# Side-chain requirements for a nanobody against an NtrC family response regulator

The target was a DNA-binding response regulator of the NtrC family from Pseudomonadaceae, possibly represented here by a single domain. The site centred on a helical face where Leu23, Leu24, Leu27, Ala28, Ala31, Ala34 and Leu35 lay among the acidic Glu19, Glu21, Glu26 and Glu30. Beside it ran a loop from Lys113 to His116, followed by Ile117.

Target sequence: MNQASSPLGSYRPLLLLVEDEPLLRELATEALEALVDLQVIAVSTADAALNYLEQNGARIDVLFTDVRMPGRLDGEALAQLVAQRWPHIPVILTSGDRLAVPRGAGRTRFMPKPWHIDDMANCVNEALGQSRVA

The binder was a 117-residue nanobody, numbered sequentially rather than by an antibody convention.

Starting nanobody: QVQLAESGGGLVQPGGSLRLSCSASGGTSDILYNGWYRQAPGKQRELVASIFIARSGRTNYADSVKGRFTISRDNVEKRVYLEMNNLKPEDTAVYYCNARTLSGEYWGQGTQVTVSS

A model of the two together, with the target as the first chain:
Amino acid sequence: MNQASSPLGSYRPLLLLVEDEPLLRELATEALEALVDLQVIAVSTADAALNYLEQNGARIDVLFTDVRMPGRLDGEALAQLVAQRWPHIPVILTSGDRLAVPRGAGRTRFMPKPWHIDDMANCVNEALGQSRVA
Amino acid sequence: QVQLAESGGGLVQPGGSLRLSCSASGGTSDILYNGWYRQAPGKQRELVASIFIARSGRTNYADSVKGRFTISRDNVEKRVYLEMNNLKPEDTAVYYCNARTLSGEYWGQGTQVTVSS
Repeated sequence: MNQASSPLGSYRPLLLLVEDEPLLRELATEALEALVDLQVIAVSTADAALNYLEQNGARIDVLFTDVRMPGRLDGEALAQLVAQRWPHIPVILTSGDRLAVPRGAGRTRFMPKPWHIDDMANCVNEALGQSRVA
Repeated sequence: QVQLAESGGGLVQPGGSLRLSCSASGGTSDILYNGWYRQAPGKQRELVASIFIARSGRTNYADSVKGRFTISRDNVEKRVYLEMNNLKPEDTAVYYCNARTLSGEYWGQGTQVTVSS
């Protein structure tokens, strides 16, 4: 450990989850925390996610969002804002609509539904490996 | 793709008991949630009982069935049960098994439960 660096060694990663369906939001939170060593902050809209990021963006290690959801922002628009304003945060976009294939910049990844829960966990772990690269 | 099949429905007198069973096939390892729903004639489908397939095994029940119905899951057989005791005429409905993954929702075809003297 470098004596000139901070005494803080590690912390538990923080995932921001955007999911508008309450049951899926709860199920995804439980699954993510069980399969990956991280904490989940779950919100129901991209607008709420943006508000959270404006106050807490430095603490977020990965964003996981559906592409389509109600509100003024959708997940693709949120991903573009994150790429601009918080470029160190990797974004995972998921969608059940095969005709809506989003194009992201930077660290954005697309995970089309359906997917197995292990594929979700692998995608999140890979994204965490990219987080905090200065 | 998950496929669900219900069994155990039938005709029973008020105060009687039934045990519904739901079997699942296909992508069952991704199931995170099971529910029993019911739909009476002319009414909307309603949640009766649910169980999370997490370490906690958390269950939820509609107020109208608390203390009378019990949901459970056999993790080896991948079966979900609804034990229904002290049945009332108001419990008459088609009962549907439900399963959720993070990327899909699946329903059985339903089994009729009729509570009548």

Its binding loops contacted the target through Asp30, Leu32 and Tyr33 in CDR1, Phe52 and Arg58 in CDR2, and Arg100, Leu102 and Ser103 in CDR3. Every replacement was made in the nanobody, each time on the best design so far. All structures and binding effects described here were predicted by a model, not measured in experiments.

## 1. Positions 32, 100 and 103

With tyrosine in place of both Leu32 and Arg100, and aspartate in place of Ser103, the nanobody was far less likely to bind, by the model. No reliable pose emerged. Arg100 had formed a salt bridge with the target's Glu21, Leu32 had touched its Leu27 and Ile117, and Ser103 had hydrogen-bonded to its Trp115 backbone. Trading positive for negative charge probably suited this acidic site poorly.

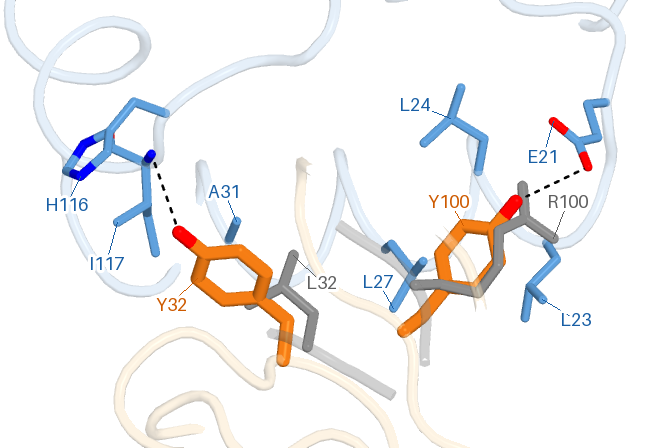
Tyrosines in place of Arg100 and Leu32 near the target's Glu21, Leu27 and Ile117, with old side chains gray, new ones orange and target residues blue. Dashes in these pictures mark polar contacts in a single prediction; the description keeps to bonds found in a majority of the models.

## 2. Positions 52, 58 and 102

Lysine in place of both Phe52 and Arg58, with valine in place of Leu102, was predicted to destabilize the complex severely. Phe52 had covered the target's Leu23, Glu26 and Leu27, Arg58 had paired with Glu26, and Leu102 had reached Leu27, Ala28, Trp115 and Met120. Lost nonpolar packing was a plausible cause, but the model could not place the variant with confidence.

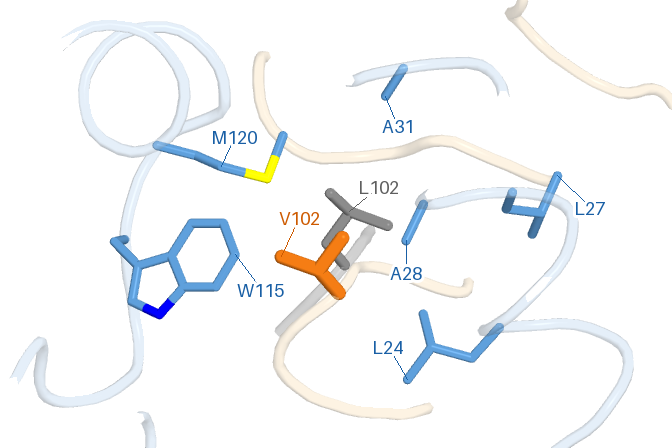
Valine in place of Leu102, with the target's Leu27, Ala28, Trp115 and Met120.

## 3. Positions 32 and 102

Phenylalanine in place of Leu32 and tyrosine in place of Leu102 made binding much less likely, by the model, and left the pose uncertain. Both leucines had rested on the target's Leu27, so two larger rings may have crowded one another there.

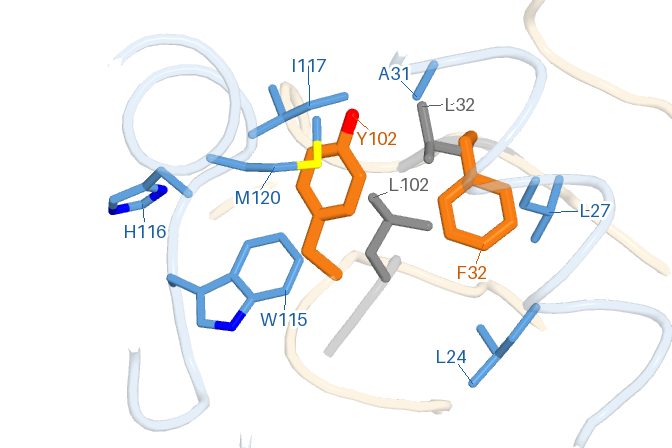
Tyrosine in place of Leu102 and phenylalanine in place of Leu32, laid onto the earlier pose near the target's Leu27 and Trp115.

## 4. Positions 30 and 58

For arginine in place of Asp30 and serine in place of Arg58, the prediction was a large destabilization, without a dependable pose. Asp30 had hydrogen-bonded to the target's His116 and the backbone of Ile117. Arginine is poorly equipped to accept such bonds, and serine could not reproduce the salt bridge to the target's Glu26.

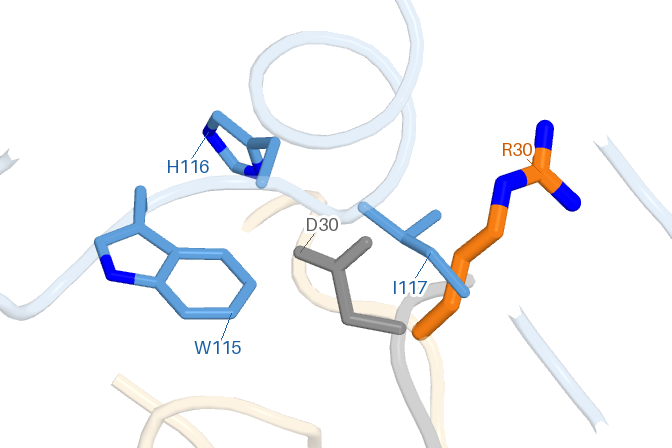
Arginine in place of Asp30, overlaid on the earlier pose beside the target's His116 and Ile117.

## 5. Positions 52 and 102

A design with glycine in place of Phe52 and glutamine in place of Leu102 was far less likely to bind, by the model. No convincing arrangement was found. Removing the ring and making the leucine polar presumably stripped too much cover from the target's Leu27, which both had touched.

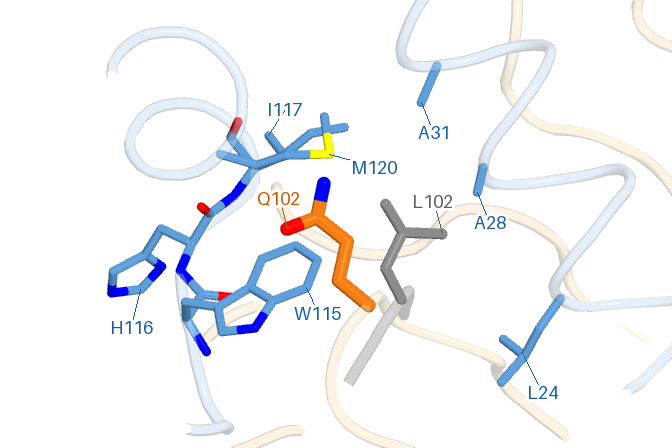
Glutamine in place of Leu102, set on the earlier pose near the target's Ala28, Trp115 and Met120.

## 6. Positions 52 and 55

Histidine in place of Phe52, with lysine in place of Arg55, was predicted to stabilize the complex. Histidine gave up the target's Leu23 but kept Glu26 and Leu27 and added a hydrogen bond to Glu30, while the nanobody's Leu32 gained the target's Ala31. Position 55 made no lasting contact before or after, so a polar ring at this boundary between leucine and glutamates was the likelier explanation. This became the best design so far.

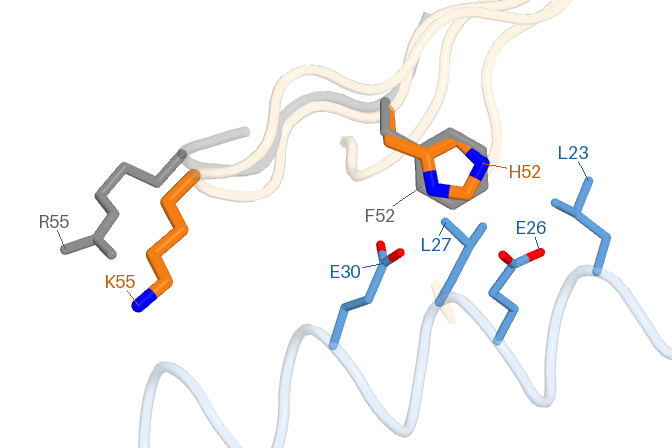
Histidine in place of Phe52 and lysine in place of Arg55, with the target's Glu26, Leu27 and Glu30.

## 7. Positions 52 and 100

Glutamate in place of His52 and methionine in place of Arg100 sharply lowered the modelled likelihood of binding. The pose was unresolved, but the new acid would have faced the target's Glu26 and Glu30, and methionine offered no charge to its Glu21.

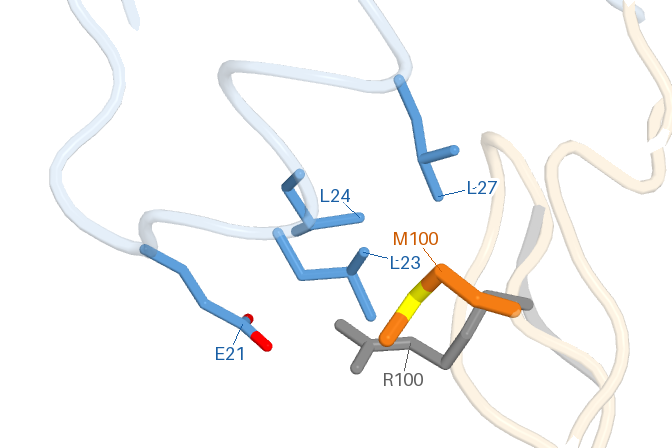
Methionine in place of Arg100, laid onto the earlier pose by the target's Glu21, Leu23 and Leu24.

## 8. Positions 33 and 100

Aspartate in place of Tyr33, with methionine in place of Arg100, was predicted to destabilize the complex greatly. No trustworthy pose remained. Tyr33 had lain across the target's Leu23 and Leu27, an unlikely setting for a short acid, and the salt bridge to its Glu21 was again forfeited.

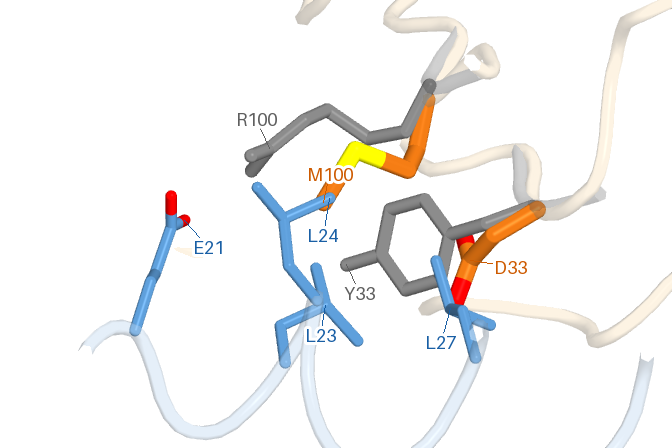
Methionine in place of Arg100 and aspartate in place of Tyr33, overlaid on the earlier pose near the target's Glu21, Leu23 and Leu27.

## 9. Positions 56 and 58

With proline in place of Ser56 and lysine in place of Arg58, the nanobody was more likely to bind, by the model. Arginine had paired with the target's Glu26, whereas lysine bridged both Glu26 and Glu30. Position 56 had no steady contact either way, although proline may have stiffened CDR2. Both replacements were carried forward, and the result suggested that Lys58 had not been the main liability in design 2.

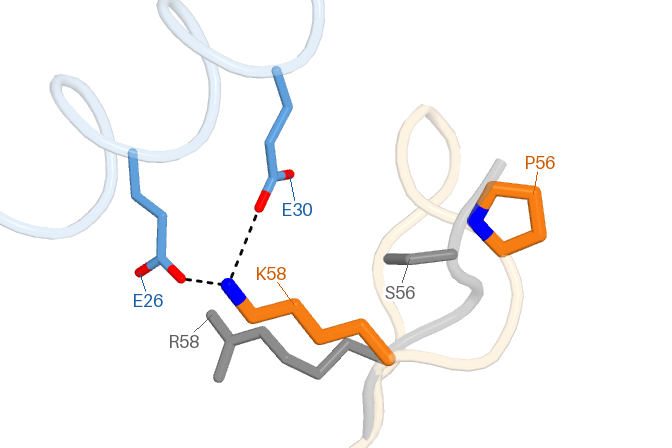
Lysine in place of Arg58 and proline in place of Ser56, with the target's Glu26 and Glu30.

## 10. Positions 53, 54 and 102

Valine in place of Ile53, phenylalanine in place of Ala54 and tyrosine in place of Leu102 together brought a predicted stabilization. Alanine had touched only the target's Glu30, but Phe54 extended over Ala31, Ala34 and Leu35 as well. Tyr102 exchanged the target's Leu27 and Met120 for Leu24 and Lys113, kept Ala28 and Trp115, and hydrogen-bonded to Glu19. Position 53 had no steady contact, and the nanobody's Leu32 lost the target's Ala31.

Either ring could have supplied the gain, and all three replacements were kept. Tyr102 had also appeared in design 3, so that outcome probably reflected Phe32 or the different surroundings.

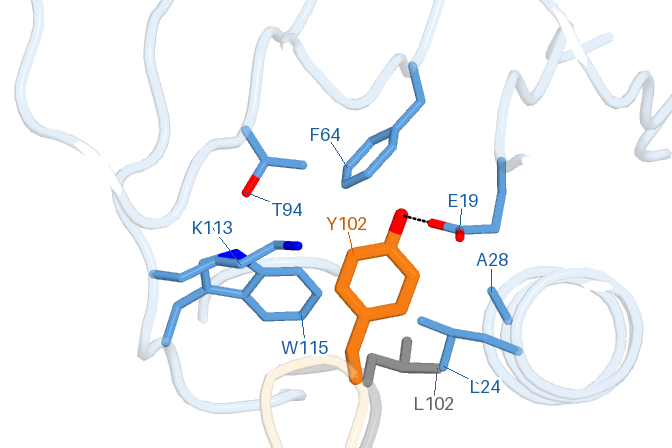
Tyrosine in place of Leu102 among the target's Glu19, Leu24, Lys113 and Trp115.

## 11. Positions 29 and 30

Leucine in place of Ser29 and valine in place of Asp30 made binding less likely, by the model. Serine had only grazed the target's Ile117, whereas leucine lay against Pro114 and His116. Val30 touched the target's Ile117 and made a main-chain hydrogen bond with Trp115, and the nanobody's Thr28 bonded to the target's His116. These contacts apparently did not compensate for the aspartate's hydrogen bonds.

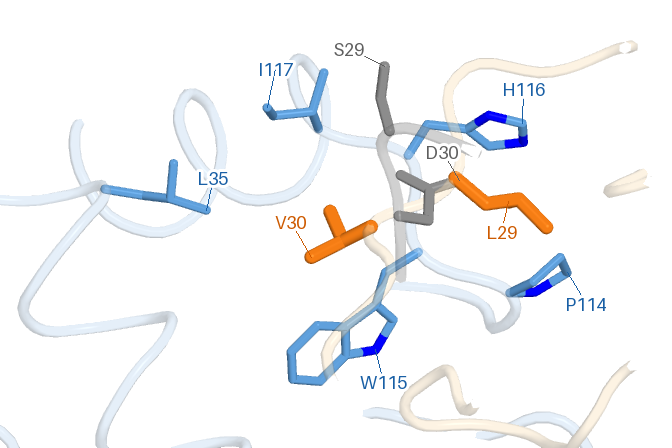
Valine in place of Asp30 and leucine in place of Ser29, beside the target's Pro114, Trp115, His116 and Ile117.

## 12. Positions 32 and 102

Isoleucine in place of Leu32 and proline in place of Tyr102 were predicted to destabilize the complex heavily, leaving no credible pose. Proline lacked tyrosine's reach toward the target's Glu19 and may have distorted CDR3. Isoleucine's different branching might also have fitted the target's Leu27 less well.

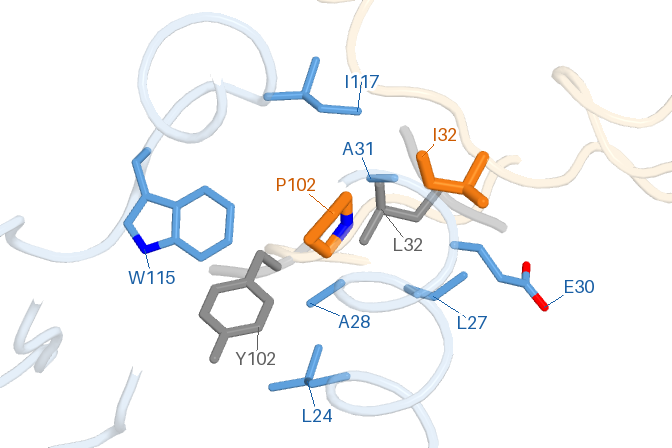
Proline in place of Tyr102 and isoleucine in place of Leu32, with the target's Leu24, Leu27 and Trp115.

## 13. Positions 32, 33 and 54

Combining valine in place of Leu32, lysine in place of Tyr33 and leucine in place of Phe54 made the nanobody much less likely to bind, by the model. Its placement was uncertain. All three original residues had lain along the target's helix between Leu23 and Leu35, so reduced packing was a reasonable inference.

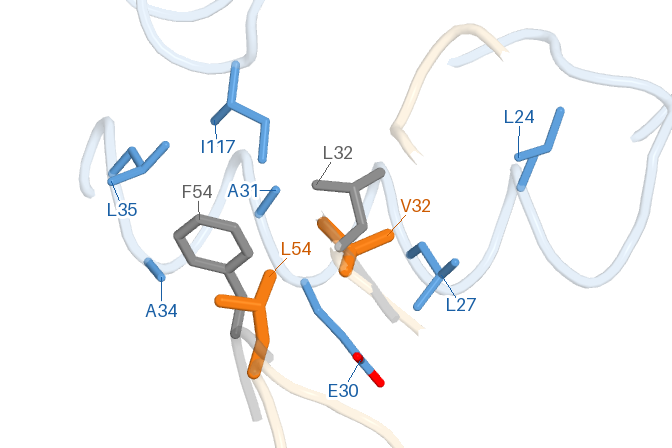
Leucine in place of Phe54 and valine in place of Leu32, near the target's Leu27, Ala31, Ala34 and Leu35.

## 14. Positions 33 and 102

Arginine in place of Tyr33 and glutamine in place of Tyr102 left predicted stability essentially unchanged. Arg33 preserved the contacts with the target's Leu23 and Leu27, probably through its long hydrocarbon stem. Gln102 retained only the target's Leu24 and Trp115, and the nanobody's Ser103 lost the target's Pro114. New contacts from Leu32 and Phe54 to the target's Ile117 may have offset these losses. Neither replacement was adopted.

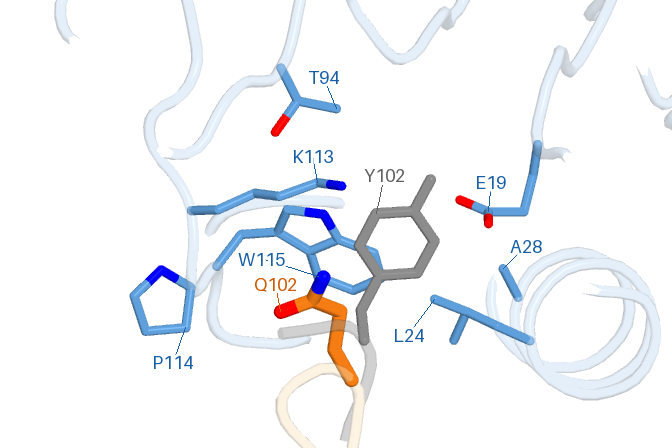
Glutamine in place of Tyr102, with the target's Glu19, Leu24 and Trp115.

## 15. Positions 100 and 102

Given glutamine in place of Arg100 and histidine in place of Tyr102, the model found binding far less likely and settled on no clear pose. Links to the target's Glu21 and Glu19 were both at stake. Since design 14 had managed without the Glu19 bond, suspicion fell more on losing the arginine.

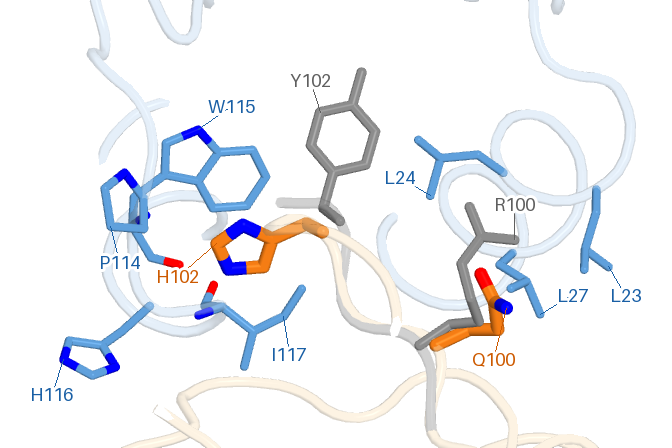
Histidine in place of Tyr102 and glutamine in place of Arg100, set on the earlier pose near the target's Leu23, Leu24 and Trp115.

## 16. Positions 33 and 54

A large predicted destabilization followed from phenylalanine in place of Tyr33 and serine in place of Phe54, with no well-defined pose. Phenylalanine kept a ring for the target's Leu23 and Leu27, but serine could hardly cover its Ala31, Ala34 and Leu35. Earlier designs had managed with the small Ala54, however, so lost contacts were only a partial explanation.

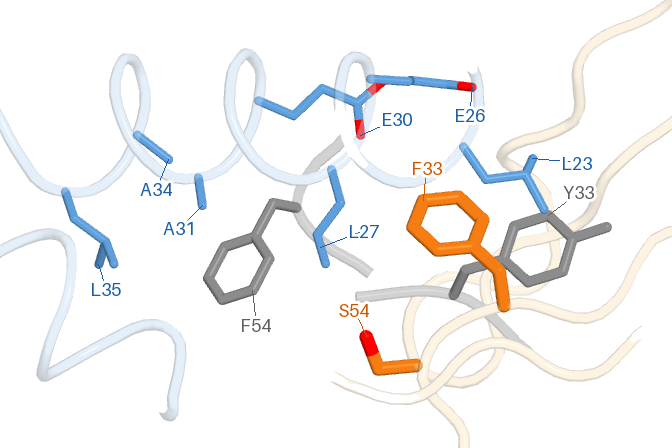
Phenylalanine in place of Tyr33 and serine in place of Phe54, along the target's helix from Leu23 to Leu35.

## 17. Positions 30, 102 and 103

Glutamate in place of Asp30, tryptophan in place of Tyr102 and arginine in place of Ser103 were predicted to destabilize the complex. The longer acid still touched the target's His116 but lost the aspartate's hydrogen bonds. Trp102 reached the target's Phe64, Pro114 and Ile117 while giving up Glu19 and Trp115. Position 103 moved from the target's Pro114 to Trp115, and Arg100 gained its Leu27. The added packing seemingly did not make up for the lost polar contacts.

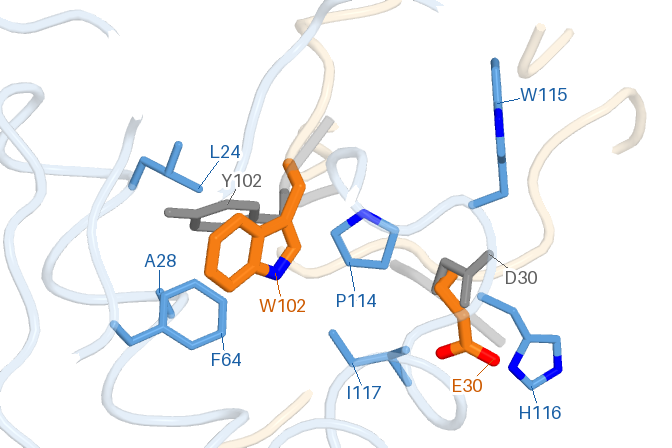
Tryptophan in place of Tyr102 and glutamate in place of Asp30, with the target's Phe64, Pro114, His116 and Ile117.

## 18. Positions 54 and 102

With leucine in place of both Phe54 and Tyr102, binding was far less likely, by the model, and the pose shifted. Leu54 held only the target's Ala34 and Leu35, while Leu102 lay against Leu27, Trp115 and Met120 without a bond to Glu19. The nanobody's His52 lost the target's Glu26 and Leu27, and Tyr33 left its Leu23. Tyr33 gained a hydrogen bond to the target's Glu30 and Leu32 gained its Ala31 and Ile117, but apparently too little was recovered.

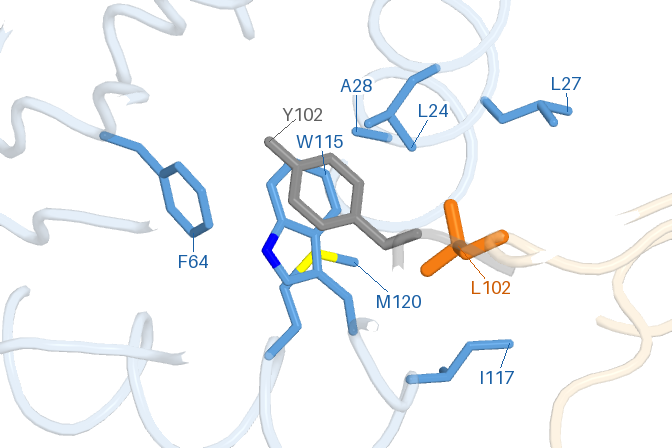
Leucine in place of Tyr102, near the target's Leu27, Trp115 and Met120.

## The resulting nanobody and its target's preferences

Design 10 was the best overall, combining His52, Val53, Phe54, Lys55, Pro56, Lys58 and Tyr102. By the model, it was far more likely to bind than the starting nanobody, and its interface was predicted with confidence.

Final nanobody: QVQLAESGGGLVQPGGSLRLSCSASGGTSDILYNGWYRQAPGKQRELVASIHVFKPGKTNYADSVKGRFTISRDNVEKRVYLEMNNLKPEDTAVYYCNARTYSGEYWGQGTQVTVSS

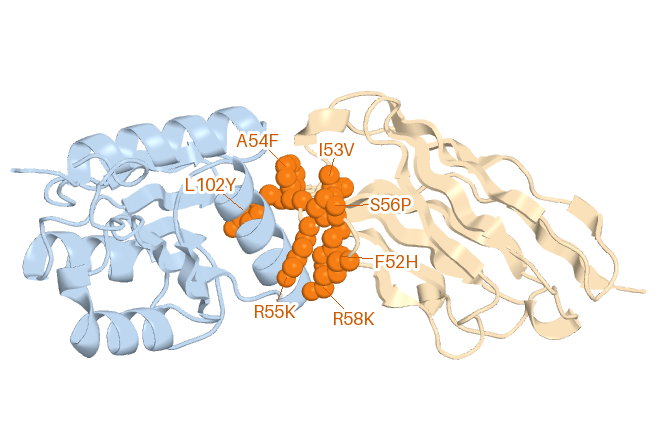
The final complex, with the target pale blue, the nanobody pale orange and side chains differing from the start as orange spheres.

Because replacements were always made in combination, individual preferences remained inferences. The predictions favored nonpolar cover for the target's helix: Leu32 on its Leu27, a ring or long side chain at position 33 over its Leu23 and Leu27, and Phe54 across its Ala31, Ala34 and Leu35. The target's glutamates appeared to want cations or hydrogen-bond donors, with Arg100 at Glu21, Lys58 at Glu26 and Glu30, His52 at Glu30, and Tyr102 at Glu19, although that last bond was dispensable in one combination. Near the target's His116 and Ile117, the short acid Asp30 was favored.

The predictions argued against acids at positions 33, 52 and 103, neutral residues at position 100, and replacing Asp30, Leu32 or Phe54. Extra bulk was no substitute for a well-placed hydrogen bond or salt bridge.